Q: The target is methionyl-tRNA formyltransferase: MSAAAGPKVAFFASPAFALPVLEALRAEFEVVLVVAQPDKPVGRGLKLTPPPVAARAAELGLPLAQPHKLRGNADFAAQLRDSGADVAVTCAYGKILPAGVLEIPRFGFLNTHTSLLPRYRGAAPIQWALIRGETVTGTTIMQTDEGMDTGPVLLQEELPIRPEWTSVELSAALSEQAAALIVRALRTLETLTPQPQDEAQATHAPLLVKEDGFVRWADPAQAVLDRFRGVAAWPQTTAFFGGKRLKLAGLTLGQGKGQPGKVLQVGAGGLTVACGEGAVCIATVQPEAKKAQPAQVWAQGQNVEQGARFDLWEPPQG

The starting minibinder is: MSVYERTYRMFEEDLAQMLRQFLEENGGDPDNPDYKDLKEDAAERLEAFRRKMERLEREDARR

Here is the predicted structure of the unmutated complex.
């Protein structure tokens, strides 16, 4: 392809995170096919709803495919081939891409991964960067290969993490960075030299589970806060008190020390709770199946006073 | 354990976790066709990745 013409792009993506990437690709290149997950039931009414990328592609009049299955799907493979795509771009698409699909575009598949690969390979790089206390993360554009996030790197850009950000704010910033970086990668594709990743530097960002949101009161206060920031969108911060689940919100660093999980103060600003080192302040509590309420109000209603203690939880060994 | 074996085990666990989570979210039925598809996709990808890690390990040993 020539630099003046630019490649024809097939875009594989589903969630709202990928919308800035779609807009940037549409503005700069010919997007010949958008591939998104099928419509799914959402909300209380379980209304069948297109993924955000599918809805946006329809609004823009872009060709759209929503295959339920990729492996062995001859109709989809023909559709991708007939689209004339020179390259495919993935951004949070959500299916494993079979070798037969990966081979169809002549320049292959490029993935937008929201970490500084080889660090934070896996499904949840944004969240794990926060949970593990990183102050810098970034976006990597890489060629997709047979592994998960193991292919050679084409471009990479750092992004400083502001201390007050949760995964919500960080995701938005990384989405904008990914949009700019993929355009740059596609403009320079034929001059970029793919760089193999250093396997010795690889770290892992596995898919989050509900237990990743459980407060580990024995951790230092900053680690408790880092986890809160990382799980803010899902699974959210969960603690246990008297065997009952509580969602916690509005966590900040607090003052004082004590045994992990011990309530040090109940006041208008919330509950101050000791960690393994230091303390956090909790502004909001949401008991299971109830509305969120100020932490002080919850404590008054439950007769929780200074000296009360949250249940301790630790991850299983192994 | 070599770095290549460790990387393979992390990927294997990632895929296993994806499969477990799919079952939990979809009624726990191992005969769900979408689950069967995911399982086959994961197995194919894992085998391809195993071959890549073995190649890289052999190449590293020759240096």
């Amino acid at each position: 392809m020539s630099a003046a013409a630019g490649p024809k792009v097939a875009f594989f993506a589903s969630p709202a995170f990928a919308l800035p990437v779609l807009e940037a690709l549409r503005a700069e290149f010919e997007v010949v096919l958008v591939v998104a997950q099928p419509d799914k039931p959402v909300g209380r009414g379980l209304k069948l709803t297109p993924p955000p990328v599918a809805a946006r592609a329809a609004e823009l009049g872009l060709p759209l495919a929503q295959p339920h299955k990729l492996r062995g799907n001859a109709d989809f493979a023909a559709q991708l081939r007939d689209s004339g795509a020179d390259v495919a771009v993935t951004c949070a698409y959500g299916k494993i891409l079979p070798a037969g699909v990966l081979e169809i575009p002549r320049f292959g598949f490029l993935n937008t991964h929201t970490s500084l690969l080889p660090r934070y390979r896996g499904a949840a790089p944004i969240q794990w960067a926060l949970i593990r206390g990183e102050t810098v993360t970034g976006t990597t554009i890489m060629q997709t290969d047979e592994g998960m996030d193991t292919g050679p790197v084409l471009l990479q850009e750092e992004l400083p993490i502001r201390p007050e950000w949760t995964s919500v704010e960080l995701s938005a910033a990384l989405s904008e960075q990914a949009a700019a970086l993929i355009v740059r990668a596609l403009r320079t594709l034929e001059t970029l030299t793919p760089q193999p990743q250093d396997e010795a530097q690889a770290t892992h960002a596995p898919l989050l589970v509900k237990e990743d949101g459980f407060v580990r009161w024995a951790d230092p206060a900053q680690a408790v806060l880092d986890r809160f920031r990382g799980v803010a969108a899902w699974p959210q911060t969960t603690a246990f008190f008297g065997g009952k689940r509580l969602k916690l919100a509005g966590l900040t660093l607090g003052q004082g020390k004590g045994q992990p999980g011990k309530v040090l103060q109940v006041g208008a600003g919330g509950l101050t709770v000791a960690c393994g080192e230091g303390a956090v302040c909790i502004a909001t509590v949401q008991p299971e199946a109830k509305k969120a309420q100020p932490a002080q109000v919850w404590a008054q209603g439950q007769n929780v006073e200074q000296g009360a203690r949250f249940d301790l939880w630790e991850p299983p060994q192994g | 354990m070599s770095v290549y074996e460790r990387t393979y085990r992390m990927f294997e666990e990632d895929l296993a976790q994806m499969l477990r989570q799919f079952l939990e979210e979809n009624g726990g039925d191992p005969d769900n066709p979408d689950y069967k598809d995911l399982k086959e996709d994961a197995a194919e990808r894992l085998e391809a990745f195993r071959r890549k890690m073995e190649r890289l390990e052999r190449e590293d040993a020759r240096r």

A: All structures and binding changes here are computed predictions, not measurements.

Q: T7P in the binder's first helix, with E44H in its second, would impair recognition of the target. True?

A: Not true; predicted recognition stays steady, and the starting design remains the reference. T7 grazes the target's R121 and E199, while proline rests against E199. H44 gives up the glutamate's faint contact with target R71.

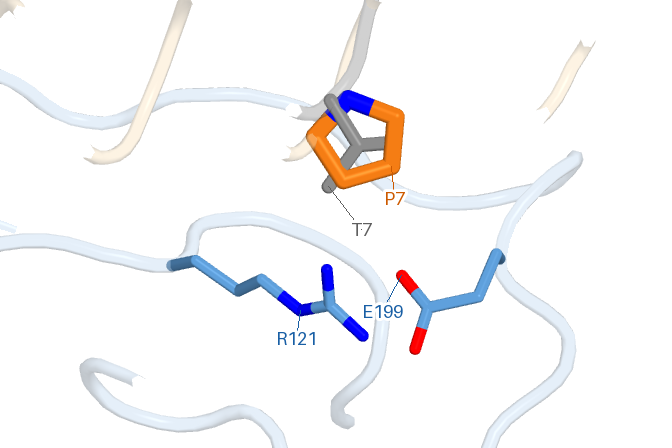
T7P is shown near R121 and E199, with the old side chain gray, the new one orange and target residues blue. Each close-up shows one of several predicted models, with close polar atoms joined by dashes; the text counts only contacts that most of the models share.

Q: Suppose M10Q and M53H were introduced. What would happen to binding?

A: It would probably weaken. In the reference, M10 in helix 1 lies against target H204, and M53 in helix 2 brushes target E199. More polar replacements may pack less well, but the variant has no reliable placement to confirm that.

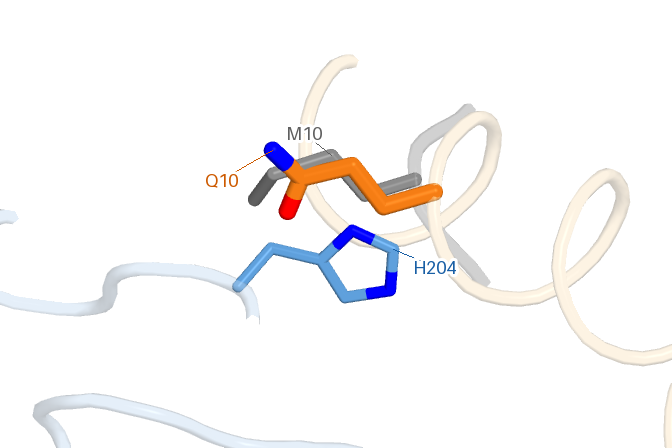
M10Q is shown beside target H204.

Q: Give me a call on E5Q with T7S, both in helix 1: keep, cut, or indifferent?

A: Keep; predicted binding improves, and this becomes the reference. Serine hydrogen-bonds to target E199, which threonine only grazes, perhaps because the hydroxyl turns more freely without a neighbouring methyl. Position 5 has no lasting target contact before or after, though a contribution from E5Q cannot be excluded.

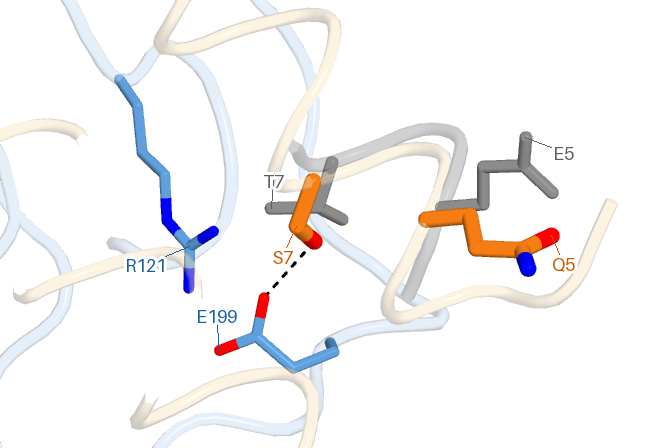
T7S and E5Q appear with target R121 and E199.

Q: V3I with E44K would impair recognition. True?

A: True, predicted recognition is severely impaired, with no dependable bound structure. V3, early in helix 1, nestles against target E199 and A200, where isoleucine may be too bulky. E44K also puts a positive charge near target R71. Either could be responsible.

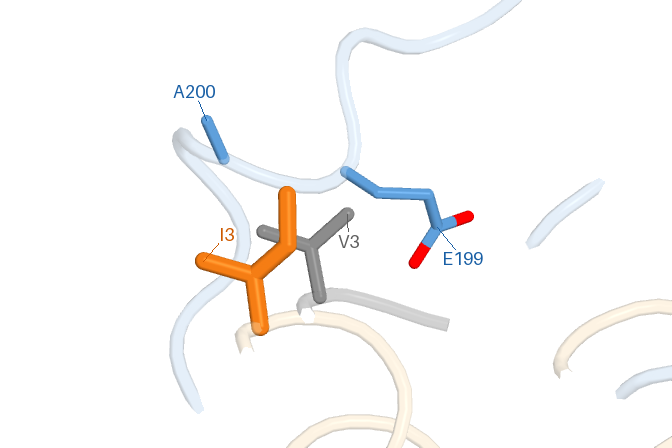
V3I is shown with target E199 and A200.

Q: Suppose M53F were introduced alone. What would happen?

A: Binding would probably weaken. In the current reference, M53 packs against target E199, and so does its replacement, so the contacts leave the loss unexplained. A rigid ring may fit less comfortably than flexible methionine.

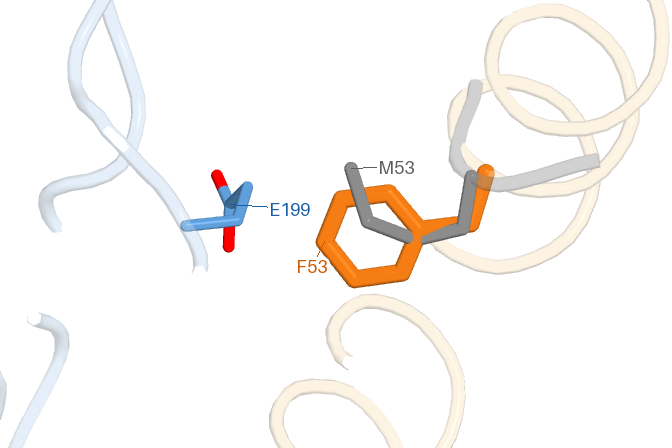
M53F is shown beside target E199.

Q: Your call on R6V with Q17V in helix 1: keep, cut, or indifferent?

A: Cut; modelled binding worsens. Q17 both leans on target L207 and hydrogen-bonds to its backbone. Valine retains the packing, but its side chain cannot form that bond. R6V also removes light contacts with target E199 and A200, so both losses may matter.

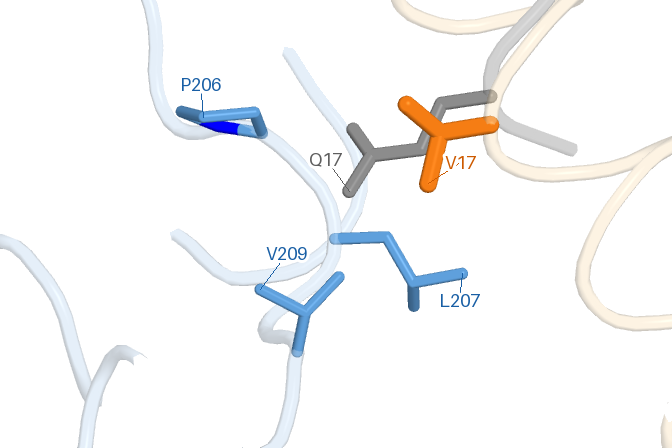
Q17V appears with target P206, L207 and V209.

Q: Y4K in helix 1 with F49N in helix 2 would impair recognition. True?

A: True, and the predicted loss is large. Y4 rests on target E199, while F49 covers target G147 and T150. Replacing both rings with polar side chains may strip away useful packing, but the variant's position on the target is uncertain, and neither mutation can be singled out.

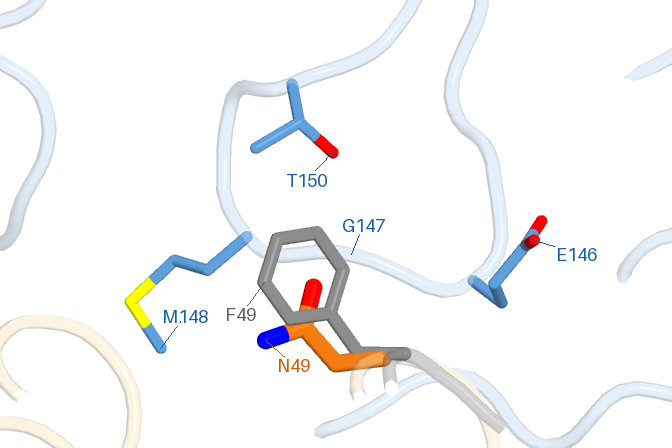
F49N is shown among target E146, G147, M148 and T150.

Q: What would happen to binding if helix 2 carried K52F?

A: It would likely weaken. K52 forms a salt bridge with target D145 and lies along E146. Phenylalanine merely skims target D145 and T150, which suggests this acidic patch favors a positive partner.

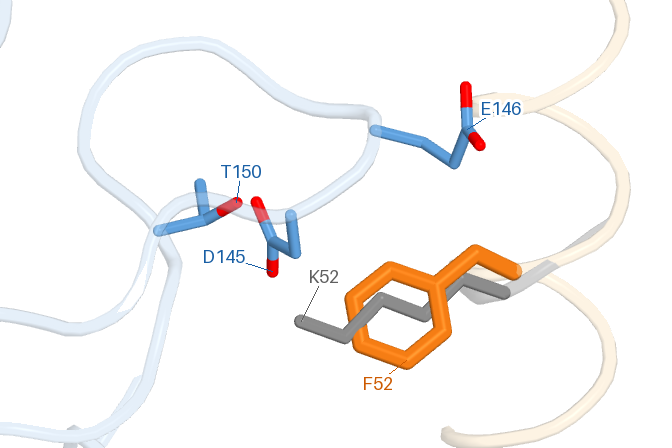
K52F appears with target D145, E146 and T150.

Q: Keep, cut, or indifferent on V3R with E13K, both in helix 1?

A: Cut; predicted binding falls sharply, and no trustworthy arrangement emerges. A long, charged arginine may not fit where valine meets target E199 and A200. E13K, however, reverses a charge at the fringe of target H204, so the cause stays open.

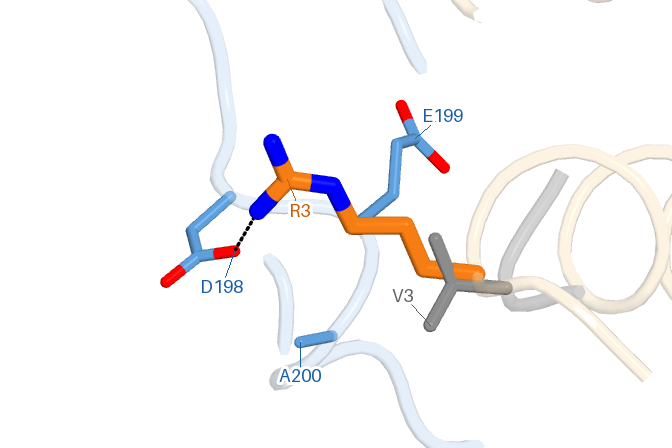
V3R is shown near target D198, E199 and A200.

Q: D14E with Q21Y, further along helix 1, would impair recognition. True?

A: True, recognition is expected to suffer. Like aspartate, E14 touches and hydrogen-bonds to target H204, and like glutamine, Y21 sits against target L207. Both side chains grow, but the contacts offer no clear explanation.

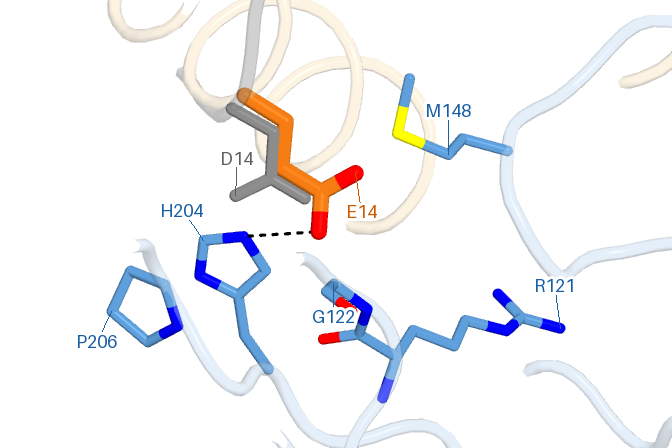
D14E appears with target residues including R121, M148 and H204.

Q: Suppose F11M entered helix 1 and E40K helix 2. What then?

A: Probably little change at all, so the reference stands. F11 lies over target G147 and M148; methionine keeps only G147, while the binder's L15 picks up M148, possibly compensating. K40 still touches target R71 but loses the salt bridge, which seems dispensable in this pairing.

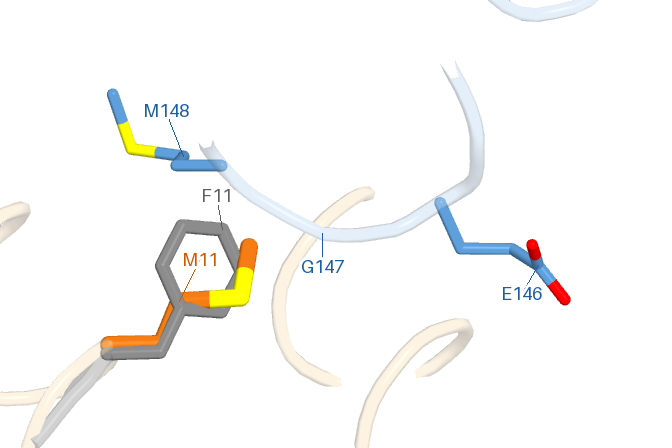
F11M is shown with target E146, G147 and M148.

Q: Give me a call on Q17E in helix 1 with R45K in helix 2.

A: Cut; computed binding worsens. E17 packs against target L207 and V209 but loses the bond to L207's backbone, although binder Q21 gains one to the backbone of target L208. R45 hydrogen-bonds to the target backbone at L97, E146 and G147, whereas lysine reaches D145 and E146. Arginine's broad tip may span these loops better, but the two mutations' effects cannot be separated.

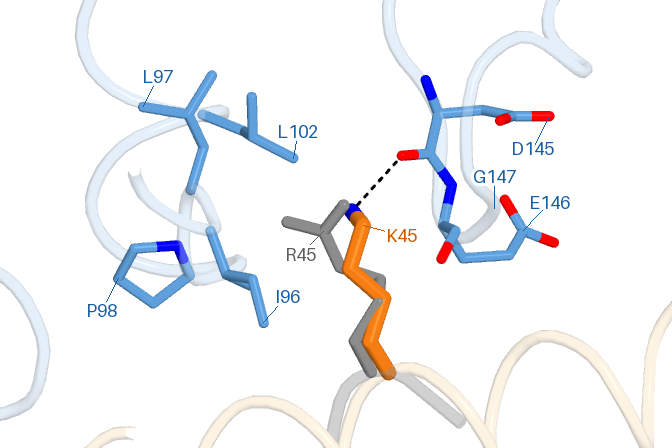
R45K appears with target residues including I96, L97, D145, E146 and G147.

Q: D14H on its own would impair recognition. True?

A: Not true; predicted recognition improves, making this the reference. Position 14 gives up its hydrogen bond and packing with target H204 and settles against target M148. The binder's F49 also gains contact with target E146. A ring against methionine apparently suits this spot better than a carboxylate bonded to histidine.

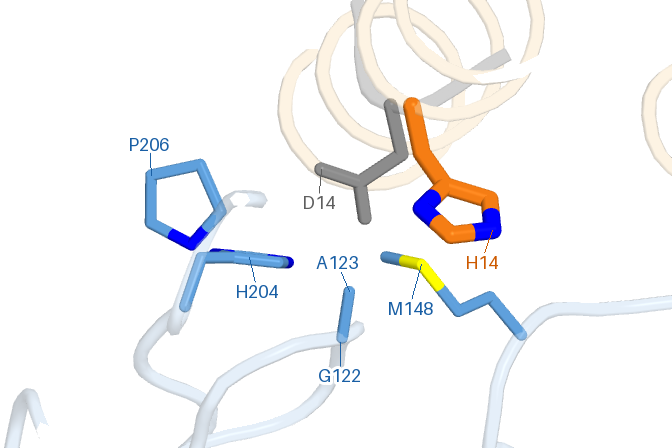
D14H is shown with target residues including M148, H204 and P206.

Q: Suppose V3P and F49A were introduced. What would happen to binding?

A: It would likely improve, and both carry forward. P3 preserves the packing on target E199 and A200, and proline is often tolerated in a helix's first turn. A49 only brushes target E146 and G147, giving up the ring's fuller contact with them and T150.

Elsewhere, binder S7 gains a hydrogen bond to target R121, H14 reaches target L207, and D37's backbone bonds to target R71, while M18 leaves target I96. The binder may be reseating itself, though neither mutation can take sole credit.

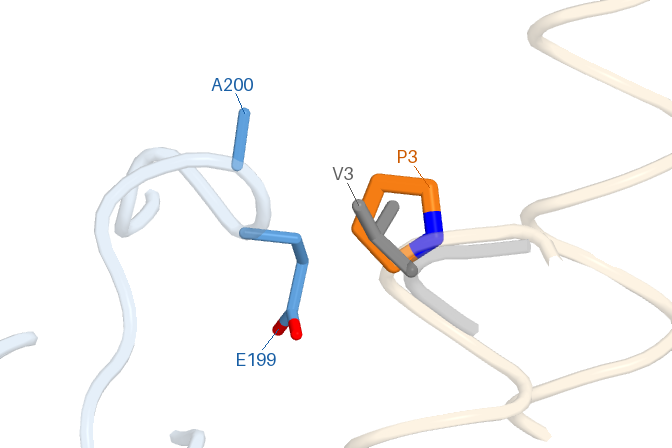
V3P is shown beside target E199 and A200.

Q: Which design comes out best overall?

A: The one carrying V3P, E5Q, T7S, D14H and F49A, predicted to bind far better than the start, with a confidently modelled interface: MSPYQRSYRMFEEHLAQMLRQFLEENGGDPDNPDYKDLKEDAAERLEAARRKMERLEREDARR

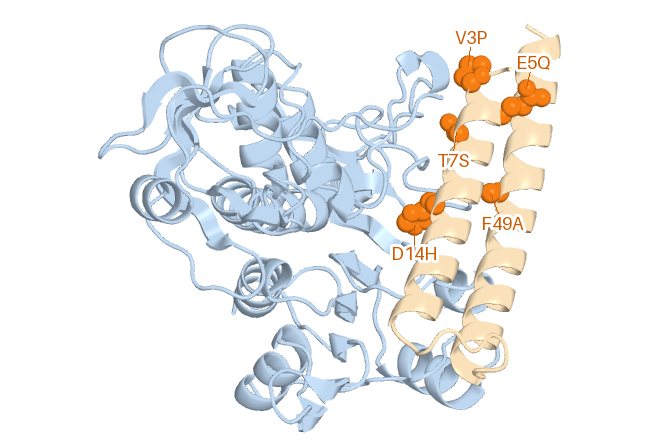
The final complex shows the target in pale blue and the binder in pale orange, with side chains changed from the start as orange spheres.

Q: What does this target want from a binder?

A: On helix 1, the predictions favor compact proline at position 3 and tyrosine at 4 against target E199, with serine at 7 bonding to target R121 and E199. They also favor methionine at 10 on target H204, a hydrophobic side chain at 11 by target G147, histidine at 14 against target M148 and L207, and glutamine at 17 for L207's backbone.

On helix 2, they favor complementary charges: arginine at 45 for the target's loop backbones and lysine at 52 for target D145. Acidic D37, E40 and D41 face target R71, though E40 appears replaceable and the other two are untested. Position 49 can be as small as alanine, at least alongside P3.

The predictions disfavor phenylalanine at 52 or 53. Larger side chains at 3, replacements for Q17, lysine at 44, and Y4K with F49N also look risky, although that evidence comes only from paired mutations.